Interviewer: The target is a DUF4913 domain-containing protein from Actinomycetes: MGALMSGTEEAAEQPEFYFADVFVFVSDYLAQVIRRRVNGSSATWCPRWWEHPEAGARLSALWLAWEHLRQDPALGMSTWWLHHADPHLRVLMDADSGPFAACSPKDGHTAYPFDPLPVDPRPE

The starting nanobody, numbered sequentially along its chain, is: QVQLVESGGALVQPGGSLRLSCAASGFTDSIALDRWYRQAPGKEREWVAGIFRSYGRTSYEDSVEGRFTISRDDARNTVYLQMNSLKPEDTAVYYCAADKVTRGGLFYTYWGQGTQVTVSS

Predicted starting complex, target first:
């Protein structure tokens, strides 16, 4: 009984977060370490990234993966970059197909009328 | 679930003041960012102001900076927008929004139903 509950409760017993939330994680860490061309034809970024639902979801997941992986001093950050940061940033910063396609660091957040993905009505 | 309810919208004269409230109820512990938006007739909804909960930093759209102040009462789970020096172009339905970040990495934005602010003589 206790061992099984421990497994579930261990997910709730994660160490204290280094960053209070995803917004602090992005402003104080991610944005400070990412130094690359984002004004060019292949990559872009939105300074109000939270206005894009997909970006909110991906960066939240990326922050929590960082909080977990930083606890492994040997491979944690390498794993975080190669398996989590690079794939998410590749999607987010794609100037053609990513969620920030209408935005840029210079011009800021530009409203972009992307509709939600269509879903057929549920059968009765 | 989180419900947001705006109140305080009214008809005011140019130069007047209003304070909008956004009361949050439900499972609010993971809300990390509160925002105000407005939508004038025939226009897209635009961001007005935001307040980050973890460090209390505020930000404002250029046309309202200096006239509007966002603040939060944590005990009442309520966000305020104090609007001073109101102009006819501030006429809009004002919406509050809250971004919730769960421990599982889910990111949700919740919206209120809106409150009408009208600035005219």
């Amino acid at each position: 009984m206790g061992a099984l509950m421990s497994g579930t409760e261990e997910a709730a017993e994660q160490p204290e977060f280094y960053f209070a939330d995803v917004f602090v994680f992005v402003s104080d860490y991610l944005a400070q370490v990412i130094r690359r061309r984002v004004n060019g034809s292949s990559a872009t970024w939105c300074p109000r990234w939270w206005e894009h639902p997909e970006a909110g979801a991906r960066l939240s997941a990326l922050w929590l993966a960082w909080e977990h992986l930083r606890q492994d001093p040997a491979l944690g950050m390498s794993t975080w970059w190669l398996h989590h940061a690079d794939p998410h940033l590749r999607v987010l910063m794609d100037a053609d197909s990513g969620p920030f396609a209408a935005c840029s660091p210079k011009d800021g957040h530009t409203a972009y009328p992307f509709d939600p993905l269509p879903v057929d009505p549920r059968p009765e | 679930q989180v419900q947001l309810v705006e109140s305080g919208g009214a008809l005011v004269q140019p130069g007047g003041s209003l304070r909008l409230s956004c009361a949050a109820s439900g499972f609010t512990d993971s809300i990390a960012l509160d925002r105000w938006y407005r939508q004038a007739p025939g226009k897209e909804r635009e961001w007005v102001a935001g307040i980050f909960r973890s460090y209390g930093r505020t930000s404002y759209e250029d046309s309202v900076e200096g006239r509007f102040t966002i603040s939060r009462d944590d005990a009442r789970n309520t966000v305020y927008l104090q609007m001073n020096s109101l102009k006819p172009e501030d006429t809009a339905v004002y919406y509050c929004a809250a971004d919730k970040v769960t421990r599982g990495g889910l990111f949700y934005t919740y919206w209120g139903q809106g409150t009408q602010v009208t600035v005219s003589s």

Designer: Every structure and outcome here is a computed prediction, not a measurement.

Interviewer: Take L33Y+S54Y. Binder L33 rests against target F23 and W50, and binder S54 hydrogen-bonds to target D21. Does this improve, impair or maintain binding?

Designer: It likely impairs it, so the starting design remains the incumbent. The variant has no reliable pose. Tyrosine may be too bulky at either site, but the effects can't be separated.

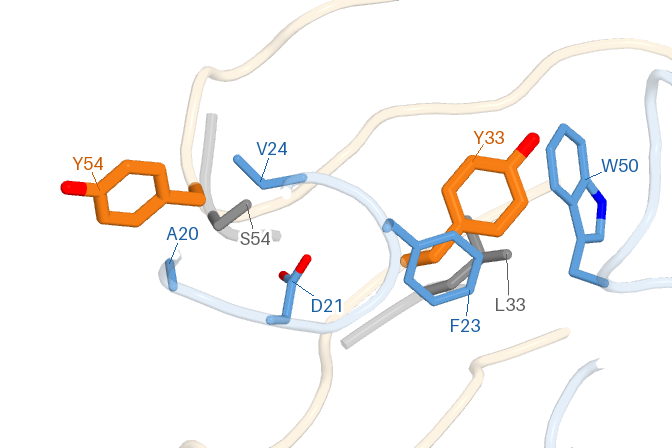
L33Y+S54Y near target D21, F23 and W50, with old side chains gray, new ones orange and target residues blue. Throughout, dashed lines are the polar contacts of just the one model drawn; the text goes by what most predictions agree on, which may be fewer bonds.

Interviewer: Characterise A32G+R53K. Binder A32, in CDR1, touches target D21 and F23, while binder R53, in CDR2, has no regular partner.

Designer: Predicted binding is impaired, and the placement is uncertain. Glycine removes a methyl group and may loosen the loop, though the lysine could contribute.

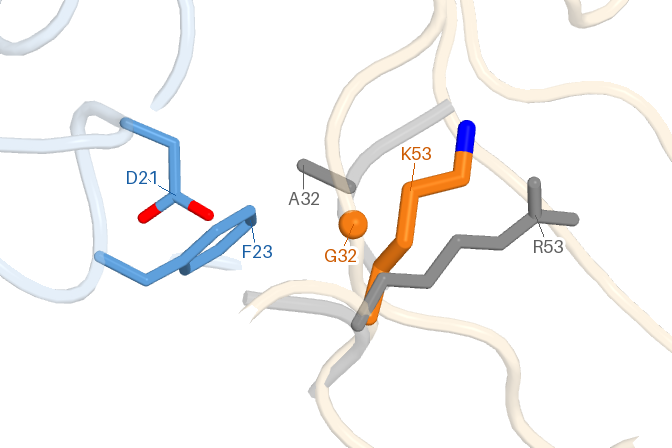
A32G+R53K laid onto the incumbent's pose, with target D21 and F23.

Interviewer: Does F52Q+R103L improve on the incumbent? Binder F52 lies against target F23 and W50, and binder R103 grazes target L64.

Designer: No, predicted binding declines, with no dependable pose. Polar glutamine may be a poor substitute for a ring between two aromatic partners, but that mutation isn't isolated.

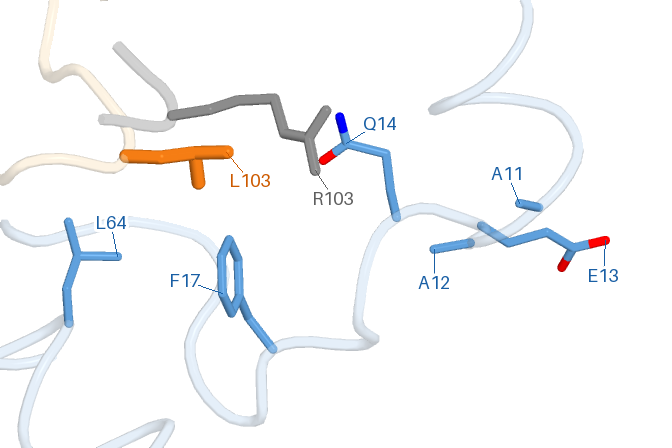
R103L with target Q14, F17 and L64.

Interviewer: Estimate the effect of G104T, in CDR3, where the glycine just brushes target L64.

Designer: It likely improves binding, and this variant becomes the incumbent. Threonine also only brushes L64, so its contacts don't explain the gain. It may restrict a flexible loop.

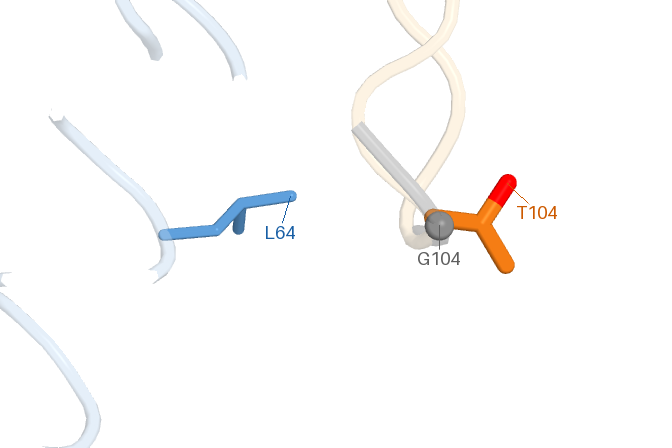
G104T beside target L64.

Interviewer: What is the outcome of adding R53K+T109D? Neither original residue touches the target consistently.

Designer: Greatly impaired binding is predicted, without a trustworthy pose. The old contacts offer no explanation.

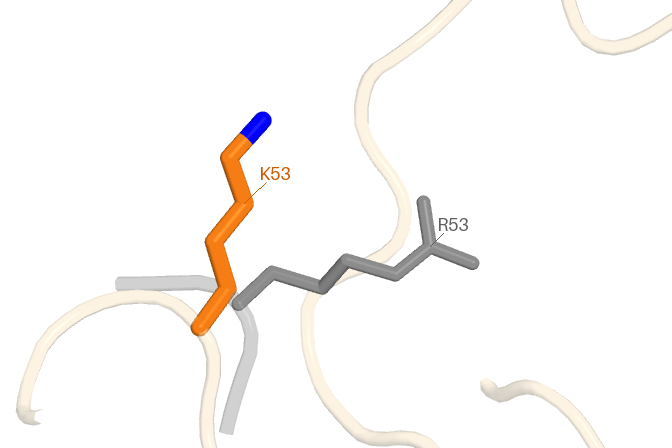
R53K, with no target residue close enough to draw.

Interviewer: Is L33F+R35N better than the incumbent? In CDR1, L33 meets target F23 and W50, while R35 lies against target W50 and forms a salt bridge with target E51.

Designer: No, predicted binding falls sharply, and the binder can't be placed reliably. Short, neutral asparagine cannot keep the salt bridge, and phenylalanine may crowd the target's rings.

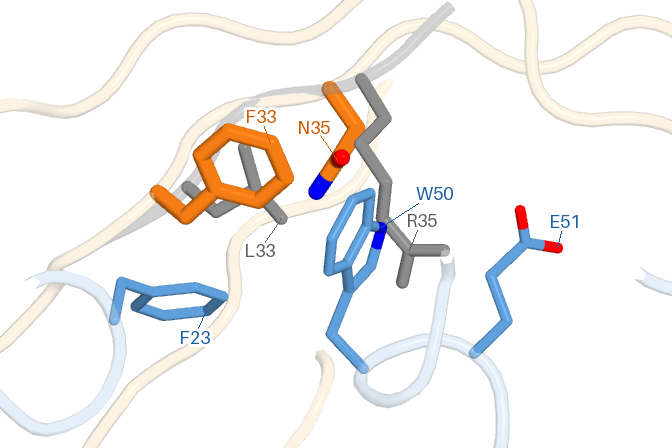
L33F+R35N with target F23, W50 and E51.

Interviewer: Does A32G alone help, hurt or change nothing? That alanine sits against target D21 and F23.

Designer: It likely hurts binding. Glycine scarcely reaches either residue, and binder V101 loses its packing against target V22. The methyl group appears to fill useful space and may steady the surrounding interface.

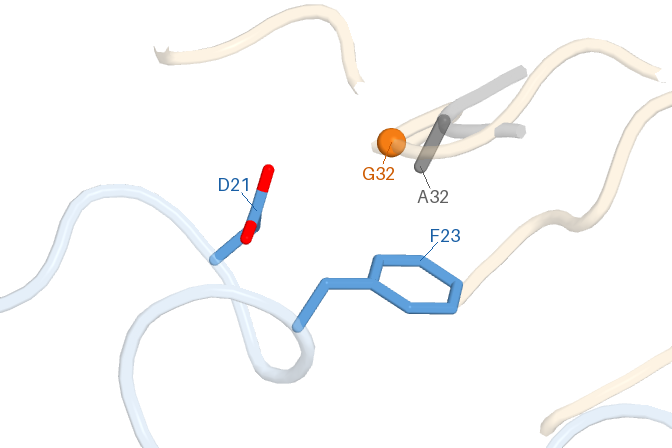
A32G with target D21 and F23.

Interviewer: Characterise T102F+R103K. In the incumbent's CDR3, T102 grazes target L64, and R103 now rests on target F17.

Designer: Modelled binding is much weaker, with the pose unresolved. Lysine lacks arginine's flat end group, which suits aromatic rings, and the added phenylalanine may disturb the loop. Either could be responsible.

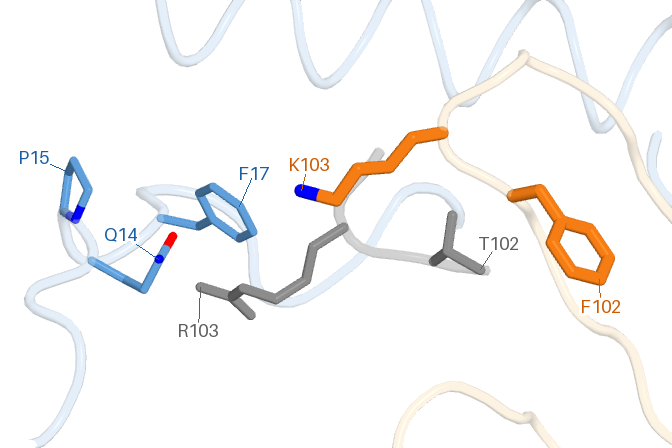
T102F+R103K laid onto the incumbent's pose, with target Q14, P15 and F17.

Interviewer: Does D99N+T109E beat the incumbent? Binder D99 lightly touches target F23 and W50, and binder T109 has no lasting contact.

Designer: Yes, predicted binding improves, and both mutations join G104T. The two positions gain no contacts themselves, but binder F107 now packs against target W50. Removing a charge beside the aromatic patch may make it easier to bury, although the glutamate could also matter.

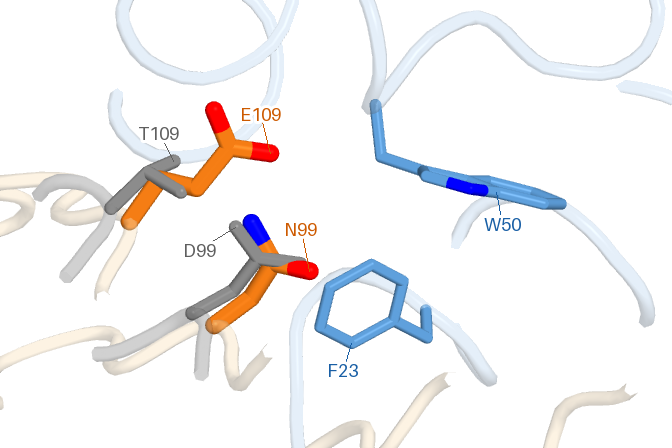
D99N+T109E with target F23 and W50.

Interviewer: What do you estimate for S54D+F107D? Binder S54 hydrogen-bonds to target D21, and binder F107 covers target F23, W49, W50, G56 and A57.

Designer: It likely impairs binding severely, and no clear pose emerges. One aspartate would face the acidic D21, and the other would replace a ring on a largely nonpolar surface. Both are plausible costs.

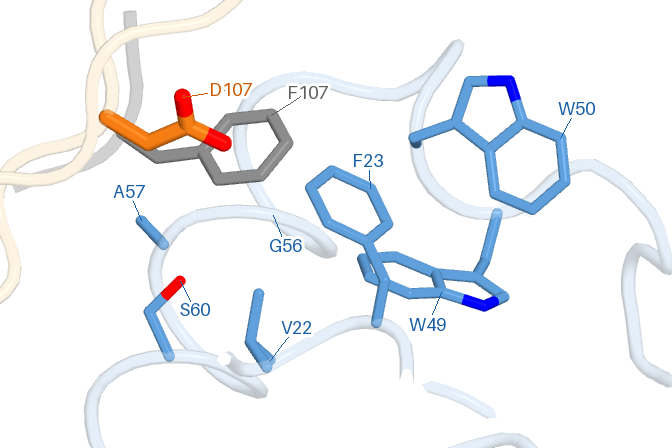
F107D laid onto the incumbent's pose, with target F23, W49, W50, G56 and A57.

Interviewer: How would you describe L33D+R35K? The binder's leucine contacts target F23 and W50, and its arginine contacts target W50 and E51.

Designer: Predicted binding is heavily impaired, and the new contacts are uncertain. Aspartate would bring charge into hydrophobic packing. Lysine stays positive, but may not reproduce arginine's reach and flat shape.

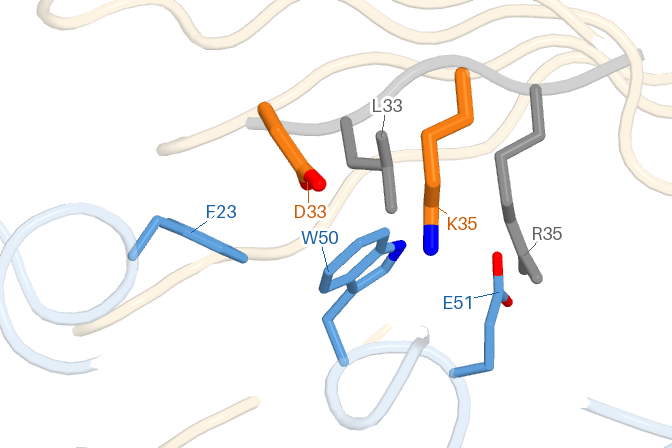
L33D+R35K with target F23, W50 and E51.

Interviewer: Is L33M+F107N an improvement? Both original residues press against target F23 and W50, with the phenylalanine extending to target W49, G56 and A57.

Designer: No, expected binding drops steeply, with no settled pose. Small, polar asparagine probably cannot cover that surface, though methionine may share the blame.

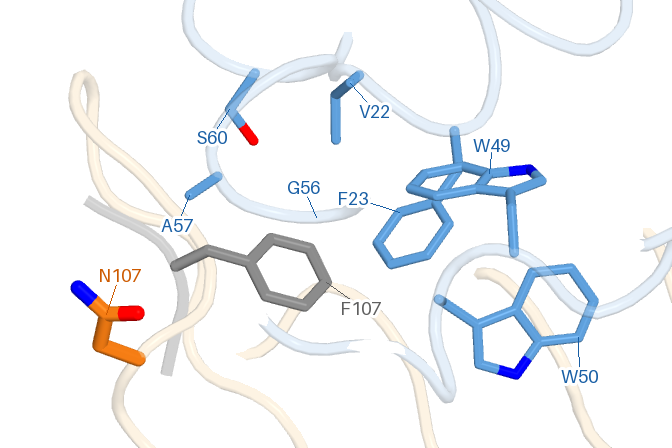
F107N with target F23, W49, W50, G56 and A57.

Interviewer: Estimate the effect of D34T+S54H. Binder D34 has no stable contact with the target, and binder S54 has its hydrogen bond to target D21.

Designer: It likely improves binding, and the incumbent takes both mutations. Histidine packs against target A20 and D21. Binder R57 gains a hydrogen bond to target S27 and a salt bridge with target D28, while binder A32 loses its packing against D21. CDR2 may be settling into a better fit, but neither mutation can take sole credit.

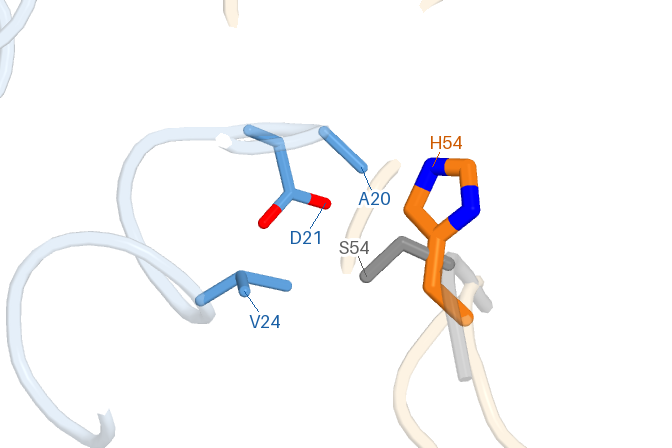
S54H with target A20, D21 and V24.

Interviewer: Characterise F52Y+R103G. Binder F52 sits against target F23 and W50, and binder R103 against target F17.

Designer: Predicted binding is greatly impaired. Tyrosine hydrogen-bonds to target D21 and packs against D21, F23 and V24, but leaves W50. Glycine gives up target F17 and only skims L64. Binder N99 gains packing against target F23, while binder E109 approaches the like-charged target E51. The lost aromatic contacts and possible repulsion seem to outweigh the gains.

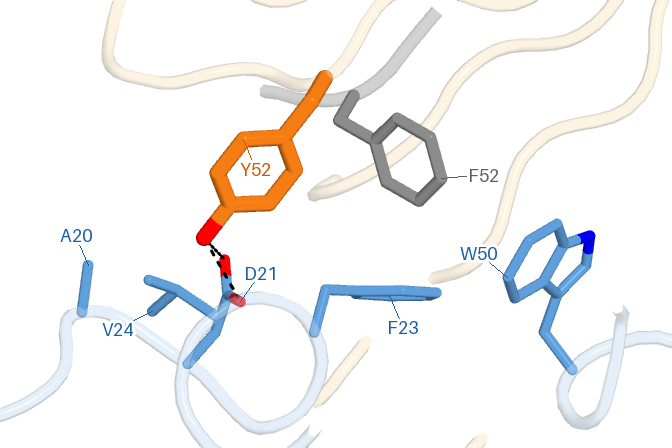
F52Y with target D21, F23, V24 and W50.

Interviewer: Starting from those same contacts, does F52M+R103A improve on the incumbent?

Designer: No, modelled binding declines sharply. Methionine meets target F23 and V24 but misses W50, and alanine loses target F17, just grazing L64. Binder A32 and N99 gain packing against target D21 and F23 respectively, yet binder E109 again nears target E51. The repeated pattern suggests that the W50 contact, the F17 contact or both matter.

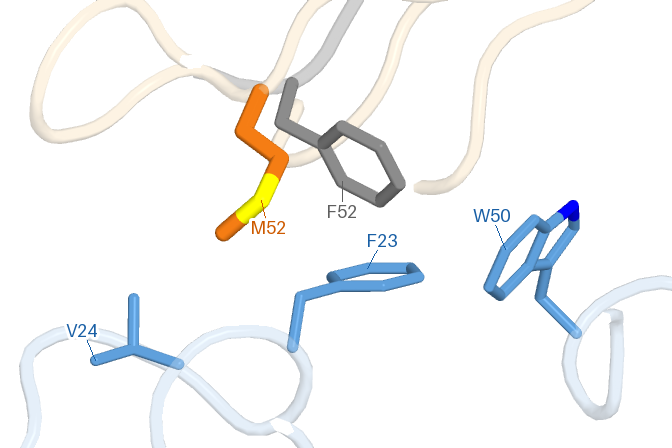
F52M with target F23, V24 and W50.

Interviewer: Which design comes out best overall?

Designer: The one carrying D34T+S54H+D99N+G104T+T109E. It is predicted to bind far better than the start, and its interface is modelled with confidence. Its sequence is: QVQLVESGGALVQPGGSLRLSCAASGFTDSIALTRWYRQAPGKEREWVAGIFRHYGRTSYEDSVEGRFTISRDDARNTVYLQMNSLKPEDTAVYYCAANKVTRTGLFYEYWGQGTQVTVSS

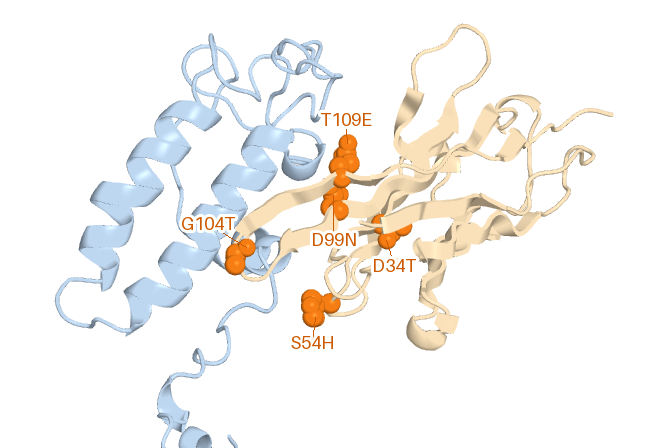
The final complex, with the target pale blue, the binder pale orange and side chains that differ from the start as orange spheres.

Interviewer: What does this target want from a binder?

Designer: The predictions favor hydrophobic cover over target F23 and W50, supplied by binder L33, F52 and F107, with the methyl of A32 against F23. Beside that patch, target E51 takes a salt bridge from binder R35 and a hydrogen bond from framework Y37, while framework W47 rests on target R48.

Around this core, binder H54 meets target A20 and D21, and binder R57 pairs with target S27 and D28. Binder Y55, V101 and R103 pack against target V24, V22 and F17 respectively. The favored variants all keep the core and change positions around it, including some with little direct contact.

The predictions argue against polar or charged replacements for the hydrophobic core, glycine at binder position 32, and giving up binder R35 or R103. Bringing acidic side chains close to target D21 or E51 also looks risky. Of these cautions, only the one about glycine rests on a single mutation, and the rest are inferred from pairs.